Interviewer: The target is 5-hydroxyisourate hydrolase from Chalcidoidea.

Target sequence: MKLCHGLLLALATLALCDRVKGQSNRFDISIHVIDTGKGSGANEAPVKLYKSKSNDDWLLVSQGKTGASGRLTDFTSSTLKFTKGIYKFTVGAKDYYSAAGQETLFPVIDIIFNIDDTNQHYHIPLLLNAYGYSTYRGS

Starting minibinder: QSARELIEAFARVVEAGDGLTKHDYRVMAEIAPRQFGPELLSPAARREFEKLIRLIRRKEAEQ

Folding the sequences together gives this model.
């Protein structure tokens, strides 16, 4: 009887621990970096996602590198939640082009956008070449 | 990199399609004329630009 109570309590504690550890906040935000000078997705382009805290003050949500297709979709944070406000992508254009031995006009490219409805997904394509870019809201 | 080469590279993105939607192709049709300035292109590059626009519109229609 005492042994069974101790085992059940230990199992319940372990199960609760696993639930808390597994939680992470998903941001319904994605980016697609397209190297229009090369004619492909921009593989391994560095990308940071920030949320505005105040004027000129940004909280890092998460960061990564684009995949082979130029996409990055898995932005999560254990501390920040997906809420309304102003967000910024910082794309490491110089680092991307330097890996190919190529020069660029852009040390970084910042894309600032507003989210006023957290029930939507916000997809941001970036059409990139070494001396120009275009961006828009995708589907 | 020449204007013609940039037009051809853009066409490779459009041809591949890689998860591009009807909306993406509409935006590309708006962006490409501003990016390439077709009235300032050589005749050869302008023909490649016109091919690019036809390709974008075909891809859009297929979505």
């Amino acid at each position: 009887m005492k042994l069974c109570h101790g085992l059940l309590l230990a199992l319940a504690t372990l199960a609760l621990c696993d639930r808390v550890k597994g939680q992470s906040n998903r941001f319904d935000i994605s980016i697609h970096v397209i190297d229009t000078g090369k004619g492909s997705g921009a593989n391994e382009a560095p990308v940071k996602l920030y949320k505005s805290k105040s004027n000129d003050d940004w909280l890092l949500v998460s960061q990564g590198k684009t995949g082979a297709s130029g996409r990055l979709t898995d932005f999560t944070s254990s501390t920040l939640k997906f809420t309304k406000g102003i967000y910024k992508f910082t794309v490491g254009a110089k680092d991307y082009y330097s890996a190919a031995g190529q020069e660029t006009l852009f040390p970084v490219i910042d894309i600032i956008f507003n989210i006023d409805d957290t029930n939507q997904h916000y997809h941001i394509p970036l059409l990139l070449n070494a001396y120009g870019y275009s961006t828009y809201r995708g589907s | 990199q020449s204007a013609r080469e940039l037009i051809e590279a853009f066409a490779r993105v459009v041809e591949a399609g890689d998860g591009l939607t009807k909306h993406d192709y509409r935006v590309m049709a708006e962006i490409a004329p501003r990016q390439f300035g077709p009235e300032l292109l050589s005749p050869a590059a302008r023909r490649e630009f016109e091919k690019l626009i036809r390709l974008i519109r075909r891809k859009e229609a297929e979505q």

Designer: Every structure and outcome here is a computed prediction, with no experimental confirmation.

Interviewer: The first trial is Asp18His. The binder's Asp18, in a loop, hydrogen-bonds through its backbone to the target's Arg71. Is the swap predicted to favour binding or disfavour it?

Designer: It strongly disfavours it. The model cannot place the variant with confidence. A backbone bond need not depend on the side chain, so perhaps aspartate matters for its charge or for shaping the loop.

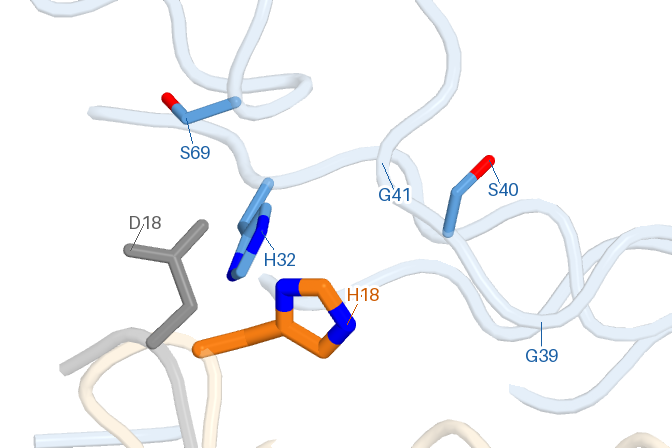
Asp18His near the target's His32, Ser40 and Ser69, with the old side chain gray, the new one orange and target residues blue. These views use one predicted model apiece and draw its polar contacts as dashes; the text goes by what most predictions agree on, which may be fewer bonds.

Interviewer: How would Asp18Glu, at that same link to Arg71, change predicted engagement with the target?

Designer: It weakens it greatly, again leaving no reliable pose. Negative charge alone is evidently not enough. Both replacements are larger than aspartate, so the loop may need its short reach. The starting design remains the parent, our best so far.

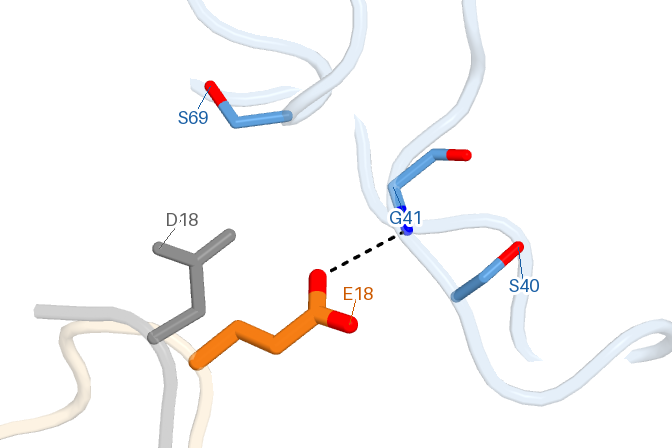
Asp18Glu beside the target's Ser40, Gly41 and Ser69.

Interviewer: The binder's Leu20, in the same loop, grazes the target's His32, Ile34 and Arg71. Tell me whether Leu20His affects binding.

Designer: It seems to: predicted binding weakens. His20 still brushes His32 and Ile34, but not Arg71, and the binder's Met28 loses contact with the target's Leu127. Histidine may be too polar a neighbour for Ile34.

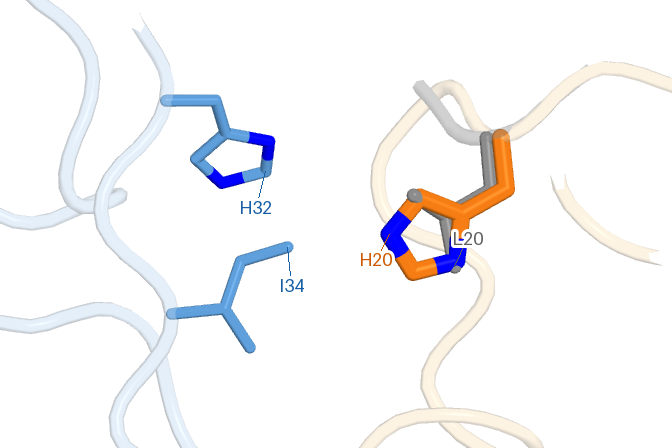
Leu20His with the target's His32 and Ile34.

Interviewer: Leu6, in the binder's first helix, lightly touches the target's Thr36 and Gly37. Does the Leu6Gln variant bind less well than the parent?

Designer: No, it is predicted to bind better, and becomes the parent. Gln6 only skims Thr36, so the contacts don't explain the gain. A polar side chain may simply suit the edge of the interface.

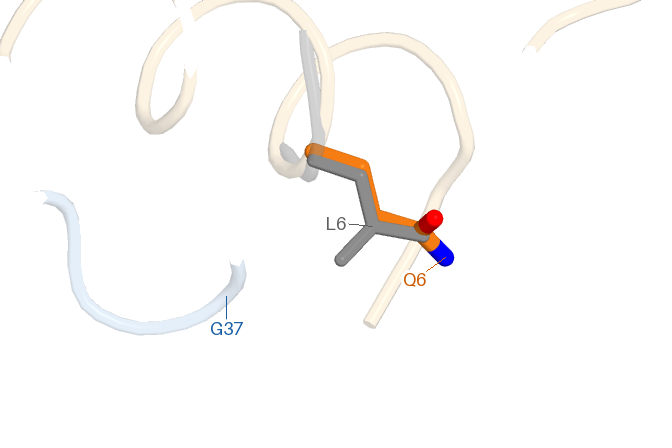
Leu6Gln near the target's Gly37.

Interviewer: Gln35, in the binder's second helix, just reaches the target's Thr36 and Asn129. Does Gln35Leu favour binding or disfavour it?

Designer: The prediction disfavours it heavily. Leu35 leaves both partners and only grazes the target's Ser134. These neighbours are all polar, so glutamine plausibly suits them better than a hydrocarbon side chain.

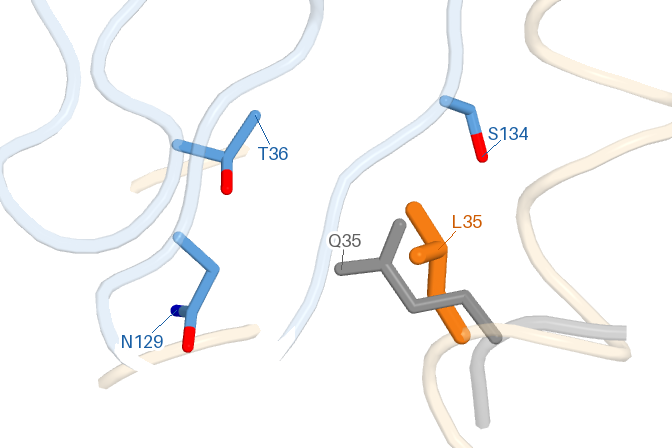
Gln35Leu among the target's Thr36, Asn129 and Ser134.

Interviewer: The binder's Gln6 and Gln35 both brush the target's Thr36, and Gln35 also reaches Asn129. How would Gln6Leu/Gln35His change engagement?

Designer: Modelled engagement falls sharply. Leu6 regains its light touch on the target's Gly37, while His35 rests against Tyr133 and hydrogen-bonds to Ser134. The binder's Phe10 picks up the target's Leu127, but its Arg12 loses the target's Gly39 and its Ile31 loses Ser134. Undoing the earlier gain probably costs something, and His35 may displace Ile31. A new hydrogen bond guarantees nothing.

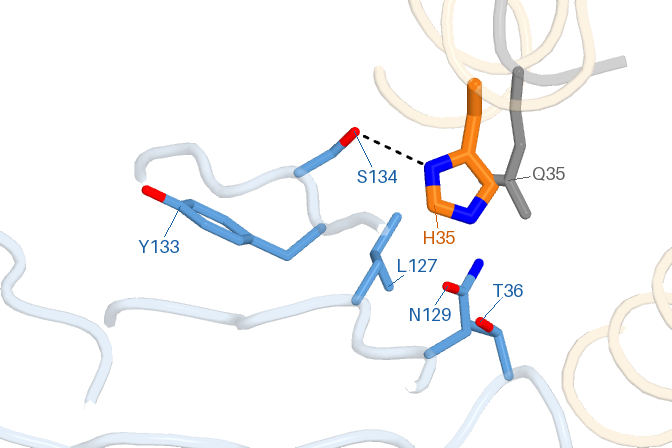
Gln35His with the target's Thr36, Asn129, Tyr133 and Ser134.

Interviewer: The binder's Phe10, in the first helix, leans on the target's Thr36, and its loop residue Thr21 hydrogen-bonds to the target's Ser139. Tell me whether Phe10Asn/Thr21Asn affects binding.

Designer: It seems to: predicted binding is far weaker, with no dependable placement. Losing a large nonpolar ring could hurt both the interface and the binder's fold, but I can't separate that from the change at Thr21.

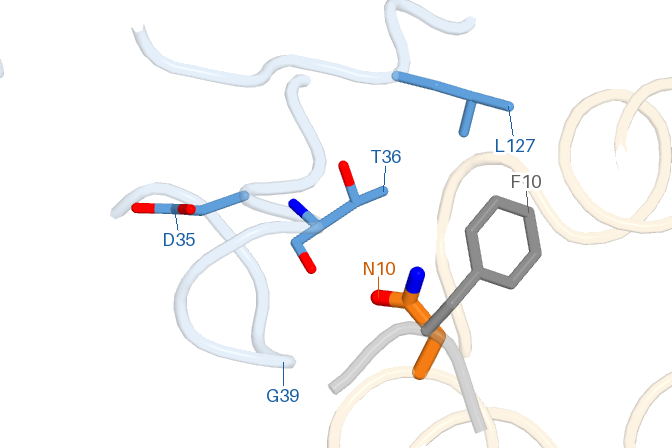
Phe10Asn, overlaid on the parent's pose, with the target's Asp35, Thr36, Gly39 and Leu127.

Interviewer: His23, in the binder's second helix, hydrogen-bonds to the backbone of the target's Arg137 and lies against Gly138. The binder's Gln35 skims Thr36 and Asn129. Does His23Asn/Gln35His bind less well than the parent?

Designer: Yes, less well in the model. Asn23 keeps the hydrogen bond but loses Gly138, and His35 grazes Thr36 and Ser134. As in the earlier His35 variant, the binder's Phe10 gains Leu127 while Arg12 loses Gly39 and Ile31 loses Ser134. That repetition suggests His35 shifts the fit, though either swap could cause the decline.

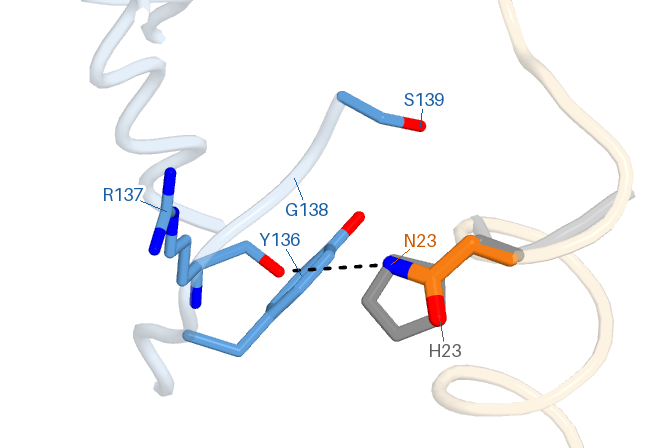
His23Asn beside the target's Tyr136, Arg137, Gly138 and Ser139.

Interviewer: The binder's Ala9 sits against the target's Gly37, next to Phe10 on Thr36. Does Ala9Gln/Phe10Asn favour binding or disfavour it?

Designer: It is predicted to disfavour it strongly, and the pose becomes uncertain. Both variants containing Asn10 lose their placement, which casts suspicion on that swap without isolating it. Glutamine might also crowd the target's loop.

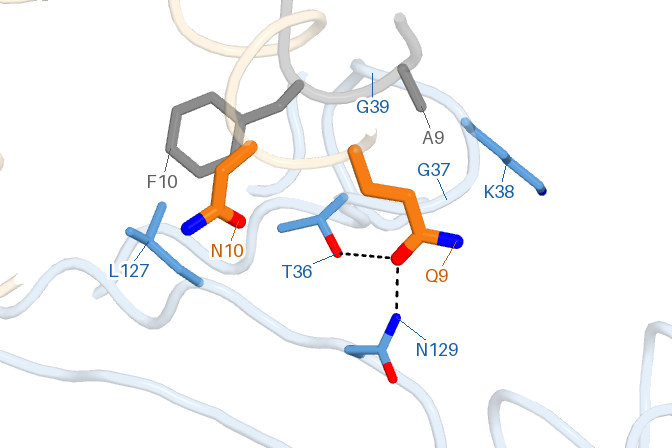
Ala9Gln/Phe10Asn near the target's Thr36, Gly37, Lys38, Gly39 and Leu127.

Interviewer: Gln1, at the binder's tip, hydrogen-bonds to the backbone of the target's Gly37. How would Gln1Ile change engagement?

Designer: It weakens computed engagement. Ile1 makes no lasting contact with the target. Its side chain cannot hydrogen-bond, which probably costs the binder a tether to that loop.

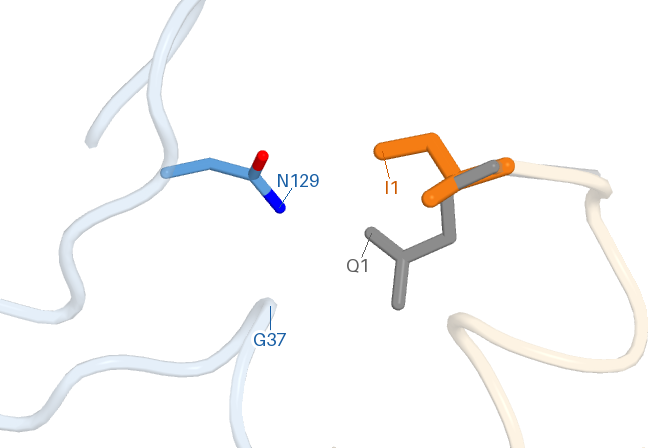
Gln1Ile with the target's Gly37 and Asn129.

Interviewer: Met28, in the binder's second helix, rests on the target's Leu127. Tell me whether Met28Ser affects binding.

Designer: It seems to: predicted binding drops steeply. Ser28 has no consistent partner on the target, and although the binder's Phe10 now meets Leu127, that doesn't compensate. Serine is probably too short and polar to cover a leucine.

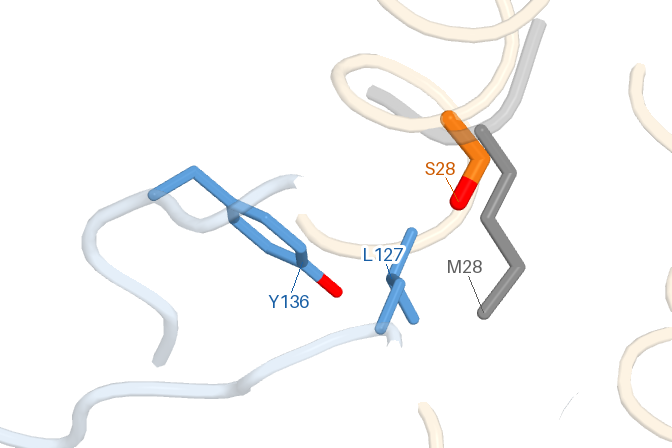
Met28Ser near the target's Leu127 and Tyr136.

Interviewer: Back to the binder's Ala9, against the target's Gly37. Does the Ala9Gly variant bind less well than the parent?

Designer: No, it is expected to bind better, and it is the new parent. Gly9 only brushes the target's Thr36, Gly37 and Gly39, but the binder's Gln1 now nestles against Gly37, and Phe10 forms a backbone-to-backbone hydrogen bond with Thr36. Glycine usually destabilises a helix, yet removing the methyl group here may let the two backbones approach more closely.

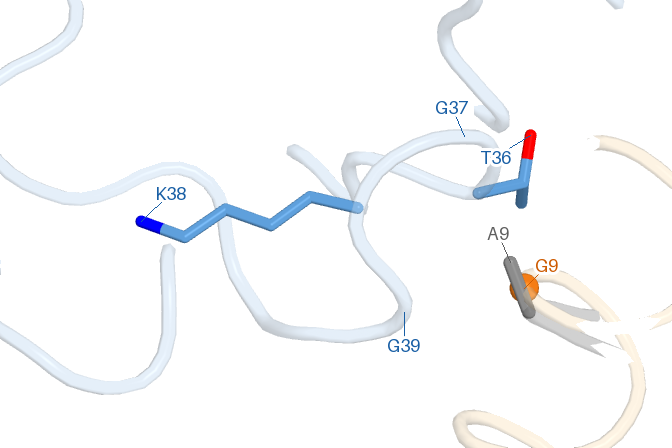
Ala9Gly facing the target's Thr36, Gly37, Lys38 and Gly39.

Interviewer: The binder's Pro33 is in the second helix, and its own Gly37 is in a loop. Neither keeps contact with the target. Does Pro33Ala/Gly37Arg favour binding or disfavour it?

Designer: The prediction favours it, so both swaps join the parent. Neither new residue holds on to the target, so contacts offer no explanation. Alanine generally suits a helix better than proline, and arginine restricts a backbone more than glycine. The binder may be steadier, but I can't credit either swap alone.

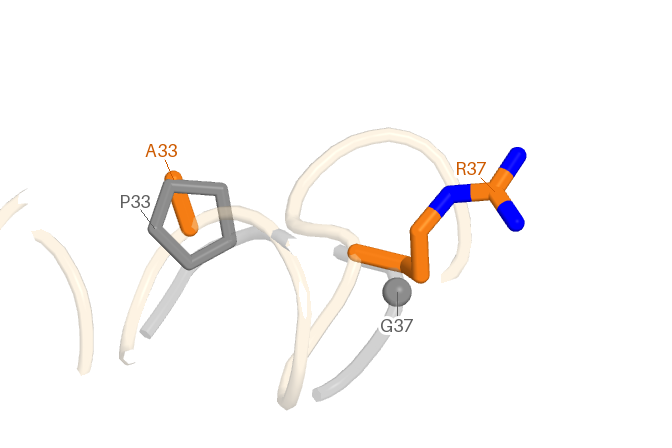
Pro33Ala/Gly37Arg on the binder, with no target residue near enough to draw.

Interviewer: Asp24, in the binder's second helix, both hydrogen-bonds to the target's Tyr136 and presses against it. How would Asp24Glu change engagement?

Designer: It greatly weakens predicted engagement. Glu24 lies against Tyr136 and Gly138, but the hydrogen bond is gone, and the binder's Gln1 no longer nestles against the target's Gly37. The extra methylene probably carries the carboxylate past its bonding position.

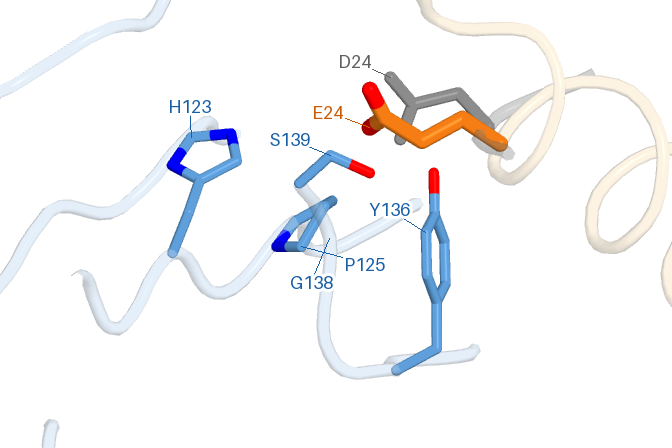
Asp24Glu with the target's Pro125, Tyr136, Gly138 and Ser139.

Interviewer: In this parent, the binder's Phe10 contacts the target's Thr36 and Leu127, and shares that backbone bond with Thr36. Tell me whether Phe10Arg affects binding.

Designer: It seems to: modelled binding is much weaker, and no trustworthy pose emerges. Arginine is large, but it probably brings a charge where a nonpolar surface is needed.

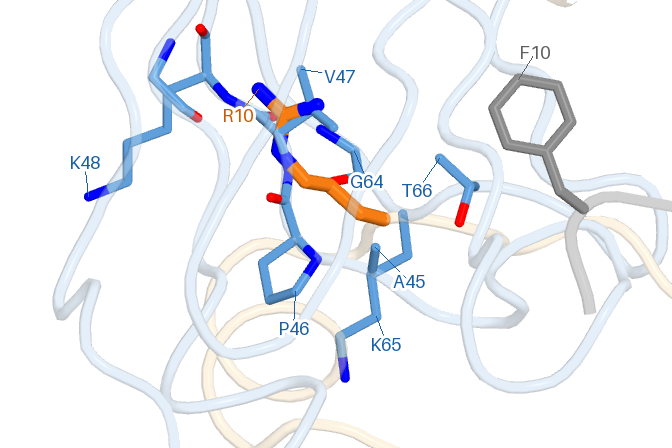
Phe10Arg, overlaid on the parent's pose, with target residues including Ala45, Pro46, Val47 and Lys48.

Interviewer: Take the same Phe10, on Thr36 and Leu127. Does the Phe10Trp variant bind less well than the parent?

Designer: No, it binds better in the prediction and takes over as parent. Trp10 keeps both contacts, though not the backbone bond. The binder's Arg12 gains a hydrogen bond to the backbone of the target's Gly37, while its Val13 loses contact with Thr36. The broader ring may cover this patch more fully, consistent with the poor showing of the asparagine and arginine variants.

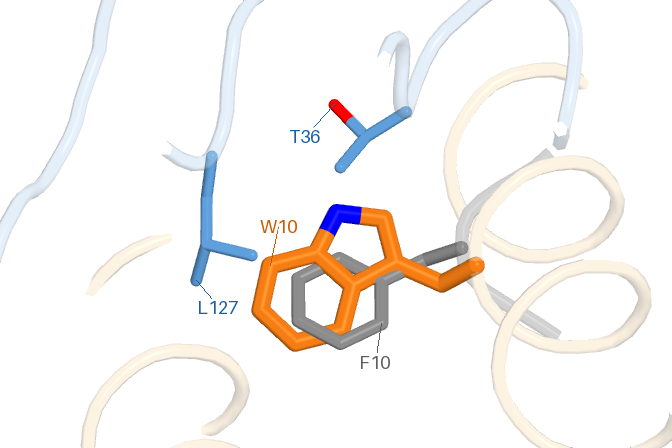
Phe10Trp against the target's Thr36 and Leu127.

Interviewer: The binder's Gly9 skims the target's Thr36, Gly37 and Gly39. Does Gly9Leu favour binding or disfavour it?

Designer: It disfavours predicted binding by a wide margin. Leu9 presses on the target's Gly37, Lys38 and Gly39, but the binder's Arg12 loses its hydrogen bonds to the backbone of Gly37 and Lys38. Bulk here seems to wedge the helix away from the loop, which fits glycine outperforming alanine.

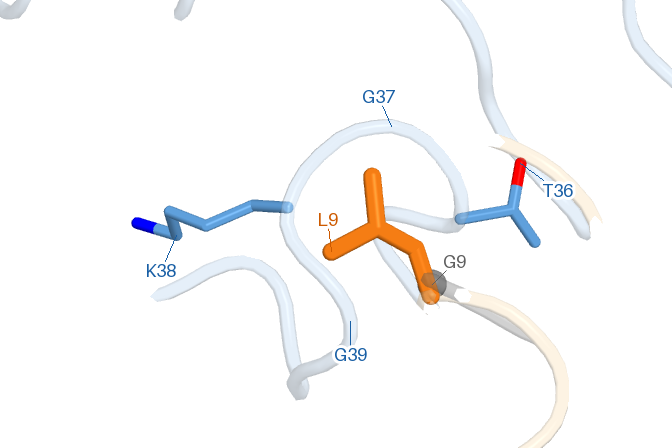
Gly9Leu beside the target's Thr36, Gly37, Lys38 and Gly39.

Interviewer: The binder's Leu20 lightly touches the target's His32, Ile34 and Arg71. How would Leu20Tyr change engagement?

Designer: It leaves predicted engagement about the same, so the parent stays. Tyr20 sits more fully against His32 and Ile34, and the binder's Thr21 settles against Ser139, without a clear benefit. Tyrosine may supply nonpolar surface that histidine lacks while offering no advantage over leucine.

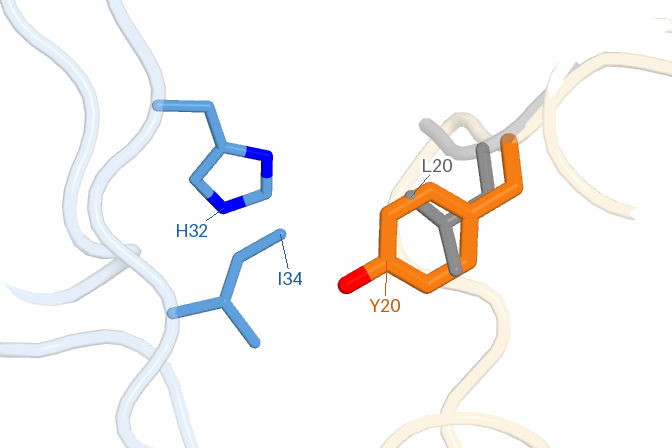
Leu20Tyr with the target's His32 and Ile34.

Interviewer: Which design is best overall?

Designer: The one carrying Leu6Gln/Ala9Gly/Phe10Trp/Pro33Ala/Gly37Arg. It is predicted to bind far better than the start, with a confidently modelled interface.

Final sequence: QSAREQIEGWARVVEAGDGLTKHDYRVMAEIAARQFRPELLSPAARREFEKLIRLIRRKEAEQ

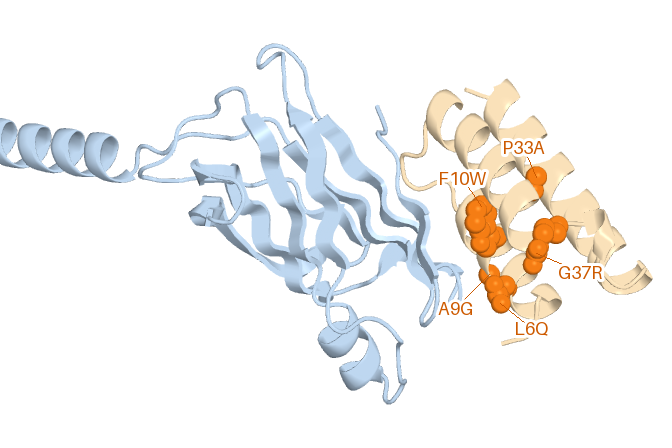
The final complex, with the target pale blue, the binder pale orange and side chains that differ from the start as orange spheres.

Interviewer: What does this target want from a binder?

Designer: The predictions favour a first helix fitted closely to the target's stretch from Ile34 to Gly39. That means glycine at binder position 9, a large aromatic at 10, preferably tryptophan, over Thr36 and Leu127, and hydrogen-bonding side chains like Gln1 and Arg12 for the loop's backbone. The binder's Val13 covers Ile34 and Gly39.

On the second helix, they favour a long nonpolar side chain at 28 against the target's Leu127, and short aspartate at 24 bonding to Tyr136. The binder's Val27 and Ile31 add nonpolar contact with Tyr136, and its Thr21 and His23 hold the target's tail, though none of these four is varied alone. Binder position 18 prefers aspartate, 20 accepts leucine or tyrosine, and 6 and 35 do best with glutamine. Away from the interface, Ala33 and Arg37 are favoured as a pair.

The predictions argue against bulk at 9, polar or charged replacements at 10, serine at 28, histidine at 20, leucine at 35 and lengthening either aspartate. They also warn against adding contacts at the expense of existing hydrogen bonds.